Designing a minibinder for a Marinospirillum GAF domain

A methionine, close to a glutamate and flanked by prolines, marks this site on a GAF domain-containing protein from Marinospirillum. Every structure and outcome here is a computed view of the interface, not a laboratory finding.

Target: MTTRGKKHLDEMMPQLGQICSQGFRRVAHYCRKQFQVPVAAIGMREGRHVRLYFSQDGQQRLLVDDALCGLPLVIPGEQIFIRDLELVPEEMQPHLALALGVRSYVGVPIFLRQQLVGSLNLADHQPRDFSSKEIARLKELAKWTGNLMELHL

Starting binder: GKKKKAVKLAKKLIKAVKKEAKKYLGKKWAKEFEEFEEIEELTADKVERIYEKGMKVVRKISKKSDDISAIDQLAAALYLFLRYVRRL

In silico complex, binder last:
């Protein structure tokens, strides 16, 4: 994707995210049931912010650095998997993670036309060892979410 | 104050990175962080170098380790440390 195409997509993301919002919530709800986690959410990048779509109605817009869901957006890789946040001092933990009592987290990137646009995130209140099979399934759902978004372009 | 706490957190993070580097890559890689063990102040340049060197080690460990979480926790800690200091 060219620099011009990236800037155009960034400008469209708030509207596209709202159009897809119910689809995002359905994916998050499916993830809660399938992975048996208390927290599942899609985060969509909006400049320096991320908009979170949880399995229930409602949205929350945060600075990308104020939620764990921003980590797949800023750290290159296939996933961010934290079995237990014990290594991360409380002073360094994102505010939303502290507020939600997150102890374990896995997030994967969502791509739209090869552009990193968001993340699909699971979190638990206790340490959790997500299996490689579970992480692979999460990546497939993130790919499906990107495909959903493409249908609305 | 806040700056002394940031130095303490940096040393803790460096210790964690050195431990994993020694475990998977050997002593040579762990020694690359010795310059940061004696820091008394954090400059923007030092913070950037800690992050960049740390992430280089993380990427090399990821090629040798099947413990995805140990690697990703280190990457997350490095990024969150960078964020923490930038906000001071």
């Amino acid at each position: 994707m060219t620099t011009r195409g990236k800037k155009h997509l960034d400008e469209m993301m708030p509207q596209l995210g709202q159009i897809c919002s119910q689809g995002f919530r359905r994916v998050a709800h499916y993830c809660r049931k399938q992975f048996q986690v208390p927290v599942a959410a899609i985060g969509m990048r909006e400049g320096r912010h991320v908009r979170l779509y949880f399995s229930q109605d409602g949205q929350q817009r945060l600075l990308v650095d104020d939620a764990l869901c921003g980590l797949p957006l800023v750290i290159p890789g296939e996933q961010i998997f934290i079995r237990d946040l014990e290594l991360v001092p409380e002073e360094m933990q994102p505010h939303l993670a502290l507020a939600l009592g997150v102890r374990s987290y896995v997030g994967v990137p969502i791509f739209l036309r090869q552009q990193l646009v968001g993340s699909l995130n699971l979190a638990d209140h206790q340490p959790r060892d997500f299996s490689s099979k579970e992480i692979a399934r999460l990546k497939e759902l993130a790919k499906w979410t990107g495909n959903l978004m493409e249908l609305h372009l | 104050g806040k700056k002394k706490k940031a130095v303490k957190l940096a040393k803790k993070l460096i210790k964690a990175v050195k431990k994993e580097a020694k475990k998977y890559l050997g002593k040579k890689w762990a020694k690359e962080f010795e310059e940061f063990e004696e820091i008394e102040e954090l400059t923007a340049d030092k913070v950037e170098r800690i992050y960049e060197k740390g992430m280089k080690v993380v990427r090399k460990i990821s090629k040798k380790s099947d413990d995805i979480s140990a690697i990703d926790q280190l990457a997350a800690a490095l990024y969150l440390f960078l964020r923490y200091v930038r906000r001071l």

The 88-residue binder lays its fourth helix across the site, and its first helix also reaches that methionine, target Met92. Mutations always name binder residues. Each mutant is made from and compared with the reference, the best design so far, which changes only where stated.

1. Q: How does Leu9→Met/Asp72→Glu/Phe81→Tyr fare? Binder Leu9 and Phe81 touch target Met92, while Asp72 hydrogen-bonds to target Gln79 and the Phe81 backbone. A: Predicted affinity falls sharply. No reliable placement emerges, so the cause is unclear, though the longer glutamate may overshoot those hydrogen bonds.

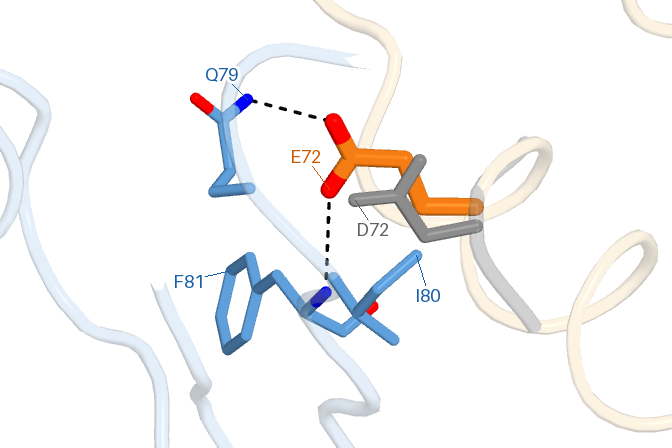
Asp72→Glu near target Gln79, Ile80 and Phe81, with the old side chain gray, the new orange and target residues blue. Throughout, dashed lines are the polar contacts of just the one model drawn; the text follows the consensus of the predictions, so the two can differ.

2. Q: What follows from Tyr79→Glu/Arg87→Lys? Tyr79 hydrogen-bonds to target Asp65 and rests on Leu71, Val74 and Ile75; Arg87 pairs with target Asp66. A: The calculation disfavors it. Lys87 keeps the salt bridge, but Glu79 loses target Asp65 and sets a charge against hydrophobic side chains, probably a poor exchange.

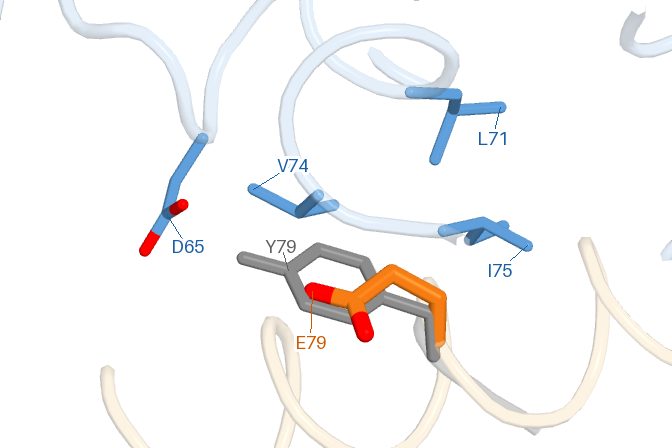
Tyr79→Glu with target Asp65, Leu71, Val74 and Ile75.

3. Q: What about Ala76→Val/Leu80→Trp? Ala76 grazes target Leu71, Ile75 and Ile82, and Leu80 meets target Met92 and Pro94. A: This mutant is predicted to bind more tightly and becomes the reference. Val76 settles against target Leu71 and Ile82, while Trp80 adds target Leu68, Leu71, Leu85, Val88 and Gln93. Together they seem to fill hydrophobic space, outweighing the backbone hydrogen bonds that binder Gln73 loses.

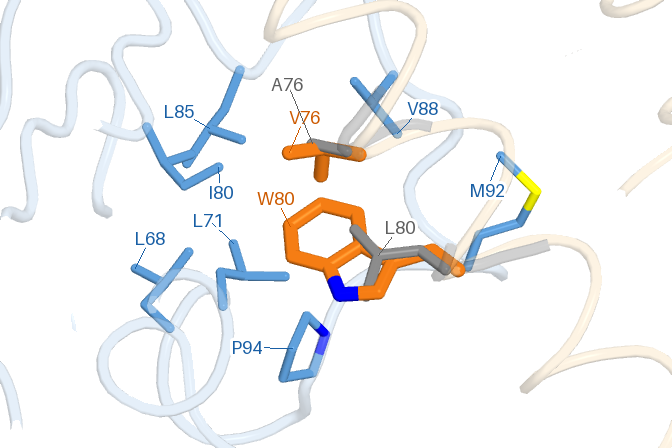
Leu80→Trp and Ala76→Val among target Leu68, Leu71, Leu85, Val88, Met92 and Pro94.

4. Q: How is Ala75→Ile/Val76→Glu/Tyr79→Ala received? Ala75 touches target Ile75, Val76 meets target Leu71 and Ile82, and Tyr79 spans target Asp65, Val74 and Ile75. A: It is computed to be highly unfavorable. The binder's position becomes uncertain; burying an acid and removing a ring could both contribute.

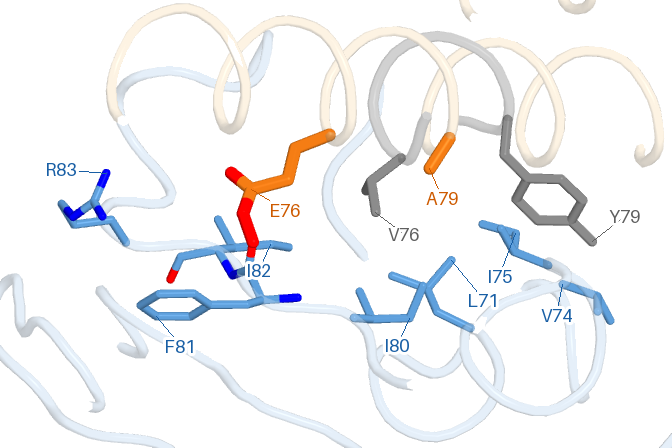
Val76→Glu and Tyr79→Ala near target Leu71, Val74, Ile75 and Ile82.

5. Q: And Leu9→Val/Val76→Glu? Leu9 lies on target Pro89 and Met92, and Val76 on target Leu71 and Ile82. A: Predicted affinity decreases steeply, again without a dependable binding mode. Glu76 is common to this mutant and the previous one, suggesting that this hydrophobic spot rejects a carboxylate.

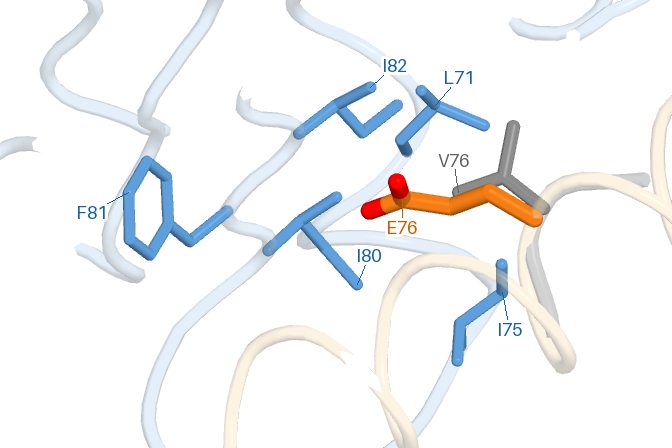
Val76→Glu, overlaid on the earlier design's pose, near target Leu71, Ile75 and Ile82.

6. Q: What does Asp67→Glu/Ser69→Ala/Tyr79→His do? Asp67, in a loop, pairs with target Arg83; Ser69 hydrogen-bonds to the target backbone at Phe81 and Arg83; Tyr79 bonds to target Asp65. A: It is predicted to bind more weakly. His79 preserves the tyrosine's contacts, so the vanished salt bridge at 67 or hydrogen bonds at 69 may be responsible.

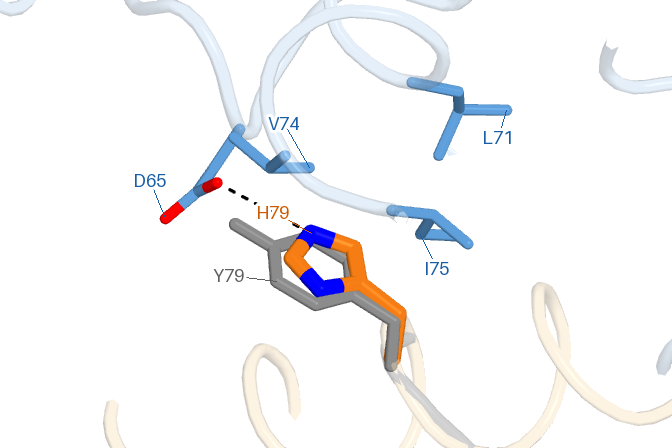
Tyr79→His with target Asp65, Leu71, Val74 and Ile75.

7. Q: Where does Tyr79→Arg/Trp80→Leu lead? Tyr79 covers target Val74 and Ile75, and Trp80 sits among target Leu68, Leu71, Leu85 and Met92. A: The calculation strongly disfavors it and finds no convincing arrangement. Giving up both aromatic rings plausibly removes too much hydrophobic packing.

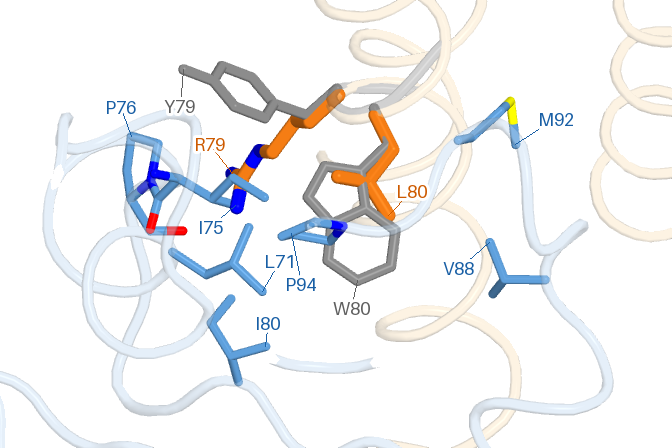
Trp80→Leu and Tyr79→Arg, overlaid on the earlier design's pose, near target Leu71, Ile75, Val88 and Met92.

8. Q: How does Ser69→Ala/Trp80→Leu compare? Ser69 bonds to the target backbone, and Trp80 occupies the hydrophobic patch around target Leu85. A: Predicted affinity falls. Ala69 keeps its packing without the hydrogen bonds, and Leu80 reaches only target Met92 and Pro94, presumably leaving the patch underfilled.

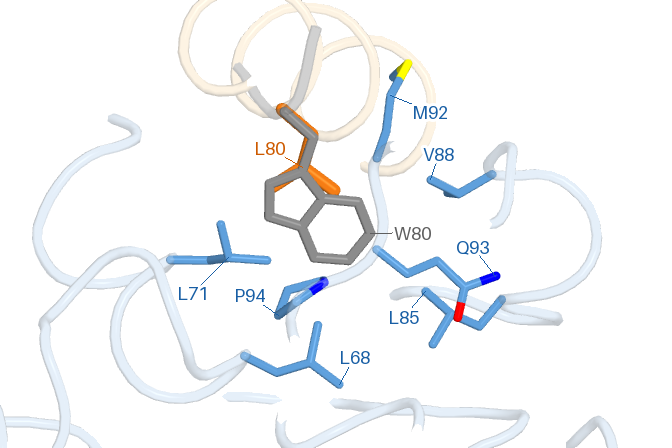
Trp80→Leu with target Leu68, Leu71, Leu85, Val88, Met92 and Pro94.

9. Q: What comes of Lys5→Gly/Leu9→Met/Gln73→Arg? Lys5 pairs with target Glu91, Leu9 touches target Pro89 and Met92, and Gln73 meets target Leu87. A: The change is computed to be unfavorable. Arg73 adds target Val88 and Met9 trades target Pro89 for Glu91, but Gly5 forfeits the salt bridge and may loosen the first helix.

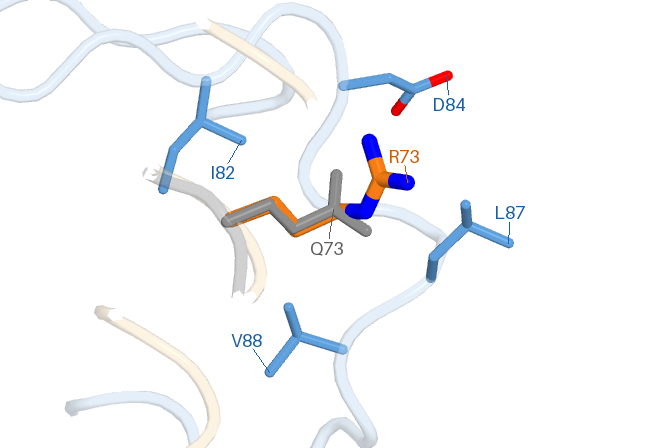
Gln73→Arg near target Ile82, Asp84, Leu87 and Val88.

10. Q: How does Asp67→Gln/Gln73→Val/Arg83→His perform? Asp67 pairs with target Arg83, Gln73 touches target Leu87, and the binder's own Arg83 pairs with target Asp66. A: Predicted affinity decreases. Val73 meets target Ile82 and His83 hydrogen-bonds to target Asp65, but both salt bridges disappear, a likely cost.

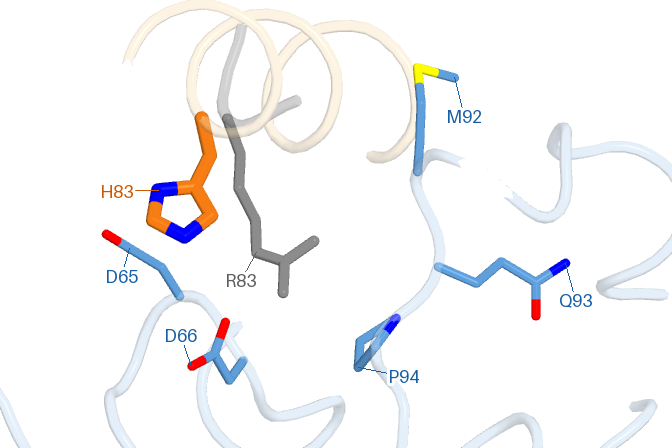
Arg83→His near target Asp65, Asp66 and Met92.

11. Q: What happens with Gln73→Tyr/Ala75→Pro? These residues touch target Leu87 and Ile75, respectively. A: The mutant is predicted to bind far more weakly. Tyr73 gains target Val88, but binder Asp67 and Ile68 lose their partners. Proline cannot donate a backbone hydrogen bond and probably distorts the fourth helix.

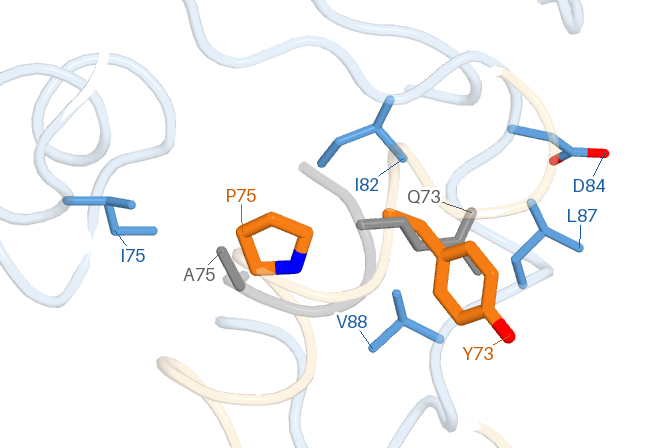
Gln73→Tyr and Ala75→Pro near target Ile75, Leu87 and Val88.

12. Q: What of Ile68→Leu/Tyr84→His/Arg87→Phe? Ile68 rests on target Gln79 and Phe81, Tyr84 on target Glu91 and Met92, and Arg87 pairs with target Asp66. A: It is heavily disfavored by the calculation. Leu68 and His84 merely brush the target, and Phe87 finds no lasting partner. Both ends of the helix appear to loosen.

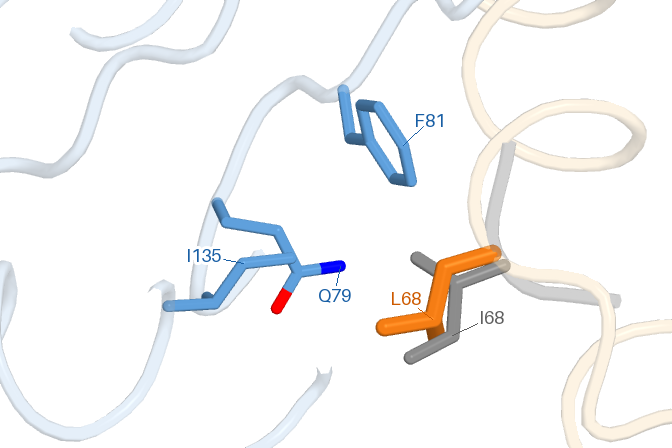
Ile68→Leu near target Gln79, Phe81 and Ile135.

13. Q: How does Val47→Ala/Ala77→Met/Phe81→Leu turn out? Val47 has no regular target contact, Ala77 skims target Met92, and binder Phe81 leans on it. A: Predicted affinity rises, and this mutant becomes the reference. Met77 extends over target Val88, Pro89 and Met92, while Leu81 retains target Met92. The added nonpolar coverage may explain the gain, although no mutation is tested alone.

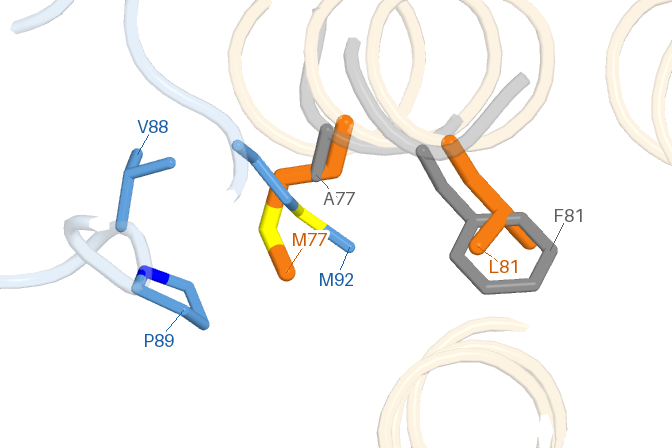
Ala77→Met and Phe81→Leu with target Val88, Pro89 and Met92.

14. Q: What is the effect of Leu13→Thr/Ser69→Ala? Leu13 makes no lasting target contact, and Ser69 bonds to the target backbone at Phe81 and Arg83. A: Predicted affinity is essentially unchanged. Thr13 grazes target Met92 and Ala69 keeps its packing. The serine's hydrogen bonds look dispensable, pointing to the accompanying mutations in mutants 6 and 8.

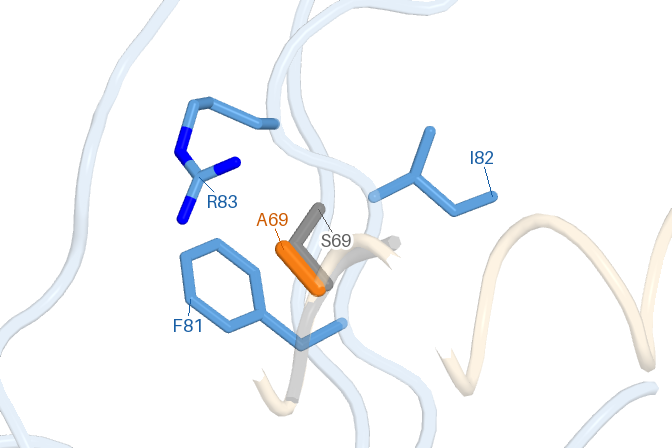
Ser69→Ala beside target Phe81, Ile82 and Arg83.

15. Q: And Lys31→Glu/Ala70→Glu/Gln73→Leu? Of these, only Gln73 touches the target consistently, now at Val88. A: The calculation rates it about level with the reference. Leu73 meets target Leu87 and neither glutamate engages the target, so these positions seem tolerant.

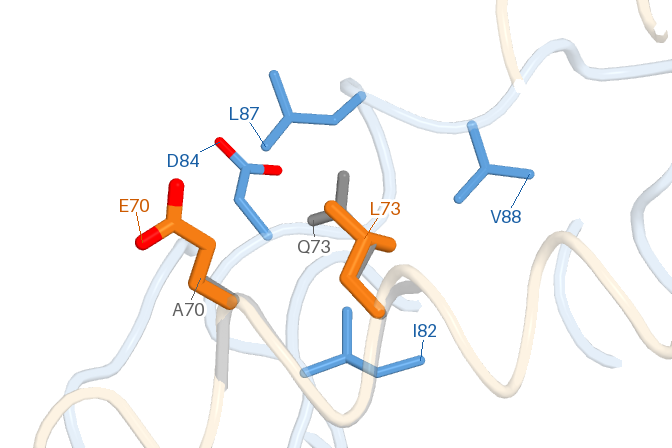
Gln73→Leu and Ala70→Glu near target Asp84, Leu87 and Val88.

16. Q: What results from Lys5→Leu/Asp67→Tyr/Arg83→Ile? The old residues form salt bridges with target Glu91, Arg83 and Asp66, respectively. A: Predicted affinity falls a long way. Leu5 touches target Glu91, Tyr67 target Phe81 and Ile135, and Ile83 target Asp65, but such packing apparently cannot replace the charge pairs.

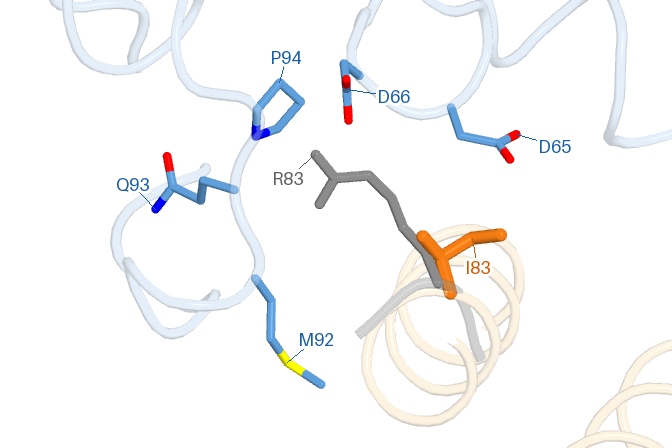
Arg83→Ile near target Asp65, Asp66 and Met92.

17. Q: How does Asp67→Val/Leu81→Tyr fare? Asp67 pairs with target Arg83, and Leu81 touches target Met92. A: Weaker binding is predicted. Tyr81 keeps its contact, while Val67 abandons the salt bridge for target Gln79, Phe81 and Ile135. It seems to displace binder Ile68, which loses its packing.

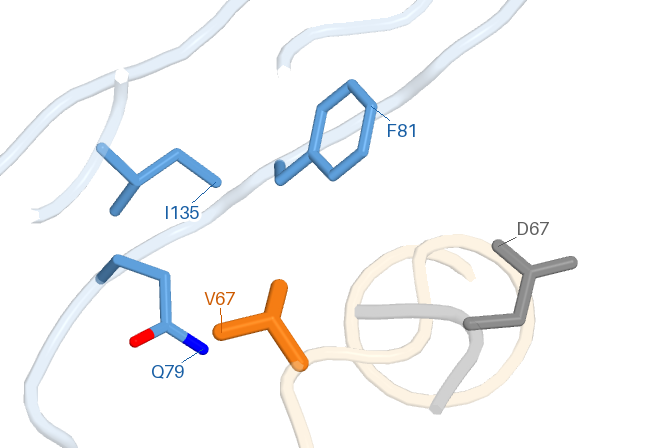
Asp67→Val, with the old binder overlaid on the new pose, near target Gln79, Phe81 and Ile135.

18. Q: What does Met77→Trp/Arg83→Gln bring? Met77 covers target Val88, Pro89 and Met92, and binder Arg83 engages target Asp65 and Asp66. A: It is computed to be unfavorable. Trp77 misses target Val88, and Gln83 touches target Asp65 without a hydrogen bond or salt bridge. Either loss could account for the result.

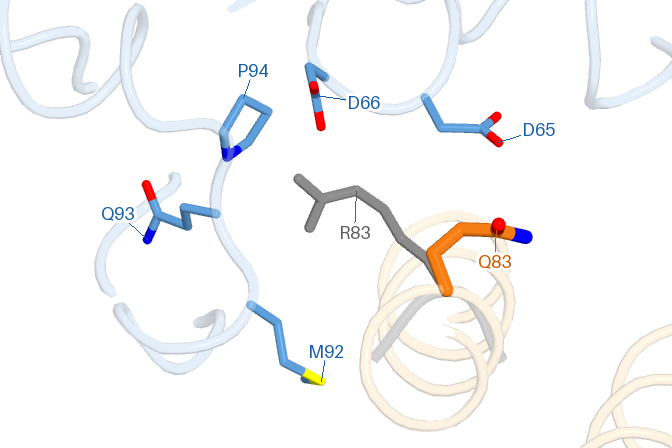
Arg83→Gln near target Asp65, Asp66 and Met92.

The best design is mutant 13, carrying Val47→Ala/Ala76→Val/Ala77→Met/Leu80→Trp/Phe81→Leu. It is favored over the start, and its interface is modelled with confidence.

Final binder: GKKKKAVKLAKKLIKAVKKEAKKYLGKKWAKEFEEFEEIEELTADKAERIYEKGMKVVRKISKKSDDISAIDQLAVMLYWLLRYVRRL

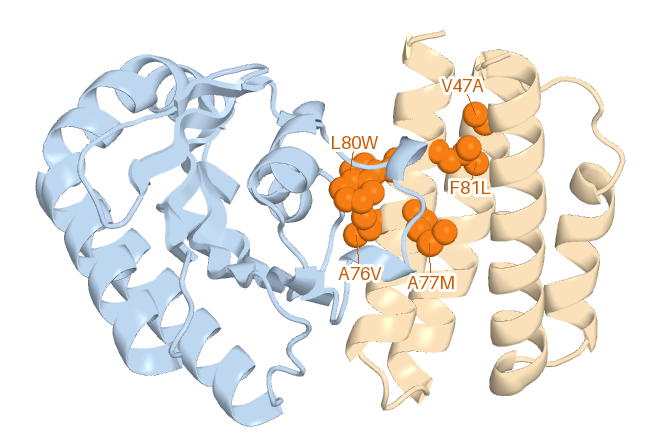
The final complex, with the target pale blue, the binder pale orange and side chains that differ from the start as orange spheres.

The predictions favor a well-filled hydrophobic center on the binder's fourth helix: Val76 against target Leu71 and Ile82, Trp80 reaching target Leu68 and Leu85, and Met77 and Leu81 over target Met92. Tyr79 suits the boundary, covering target Val74 and Ile75 while bonding to Asp65. Binder Ile68 and Asp72 hold the target strand around Phe81.

At the rim, the predictions favor complementary charges: binder Lys5 for target Glu91, Asp67 for target Arg83, and Arg83 and Arg87 for target Asp66. Binder positions 69 and 73 appear more forgiving. Since mutations always come in groups here, the warnings are inferences: avoid acids at 76 and 79, shrinking Trp80, proline within the fourth helix, and exchanging salt bridges for nonpolar contacts.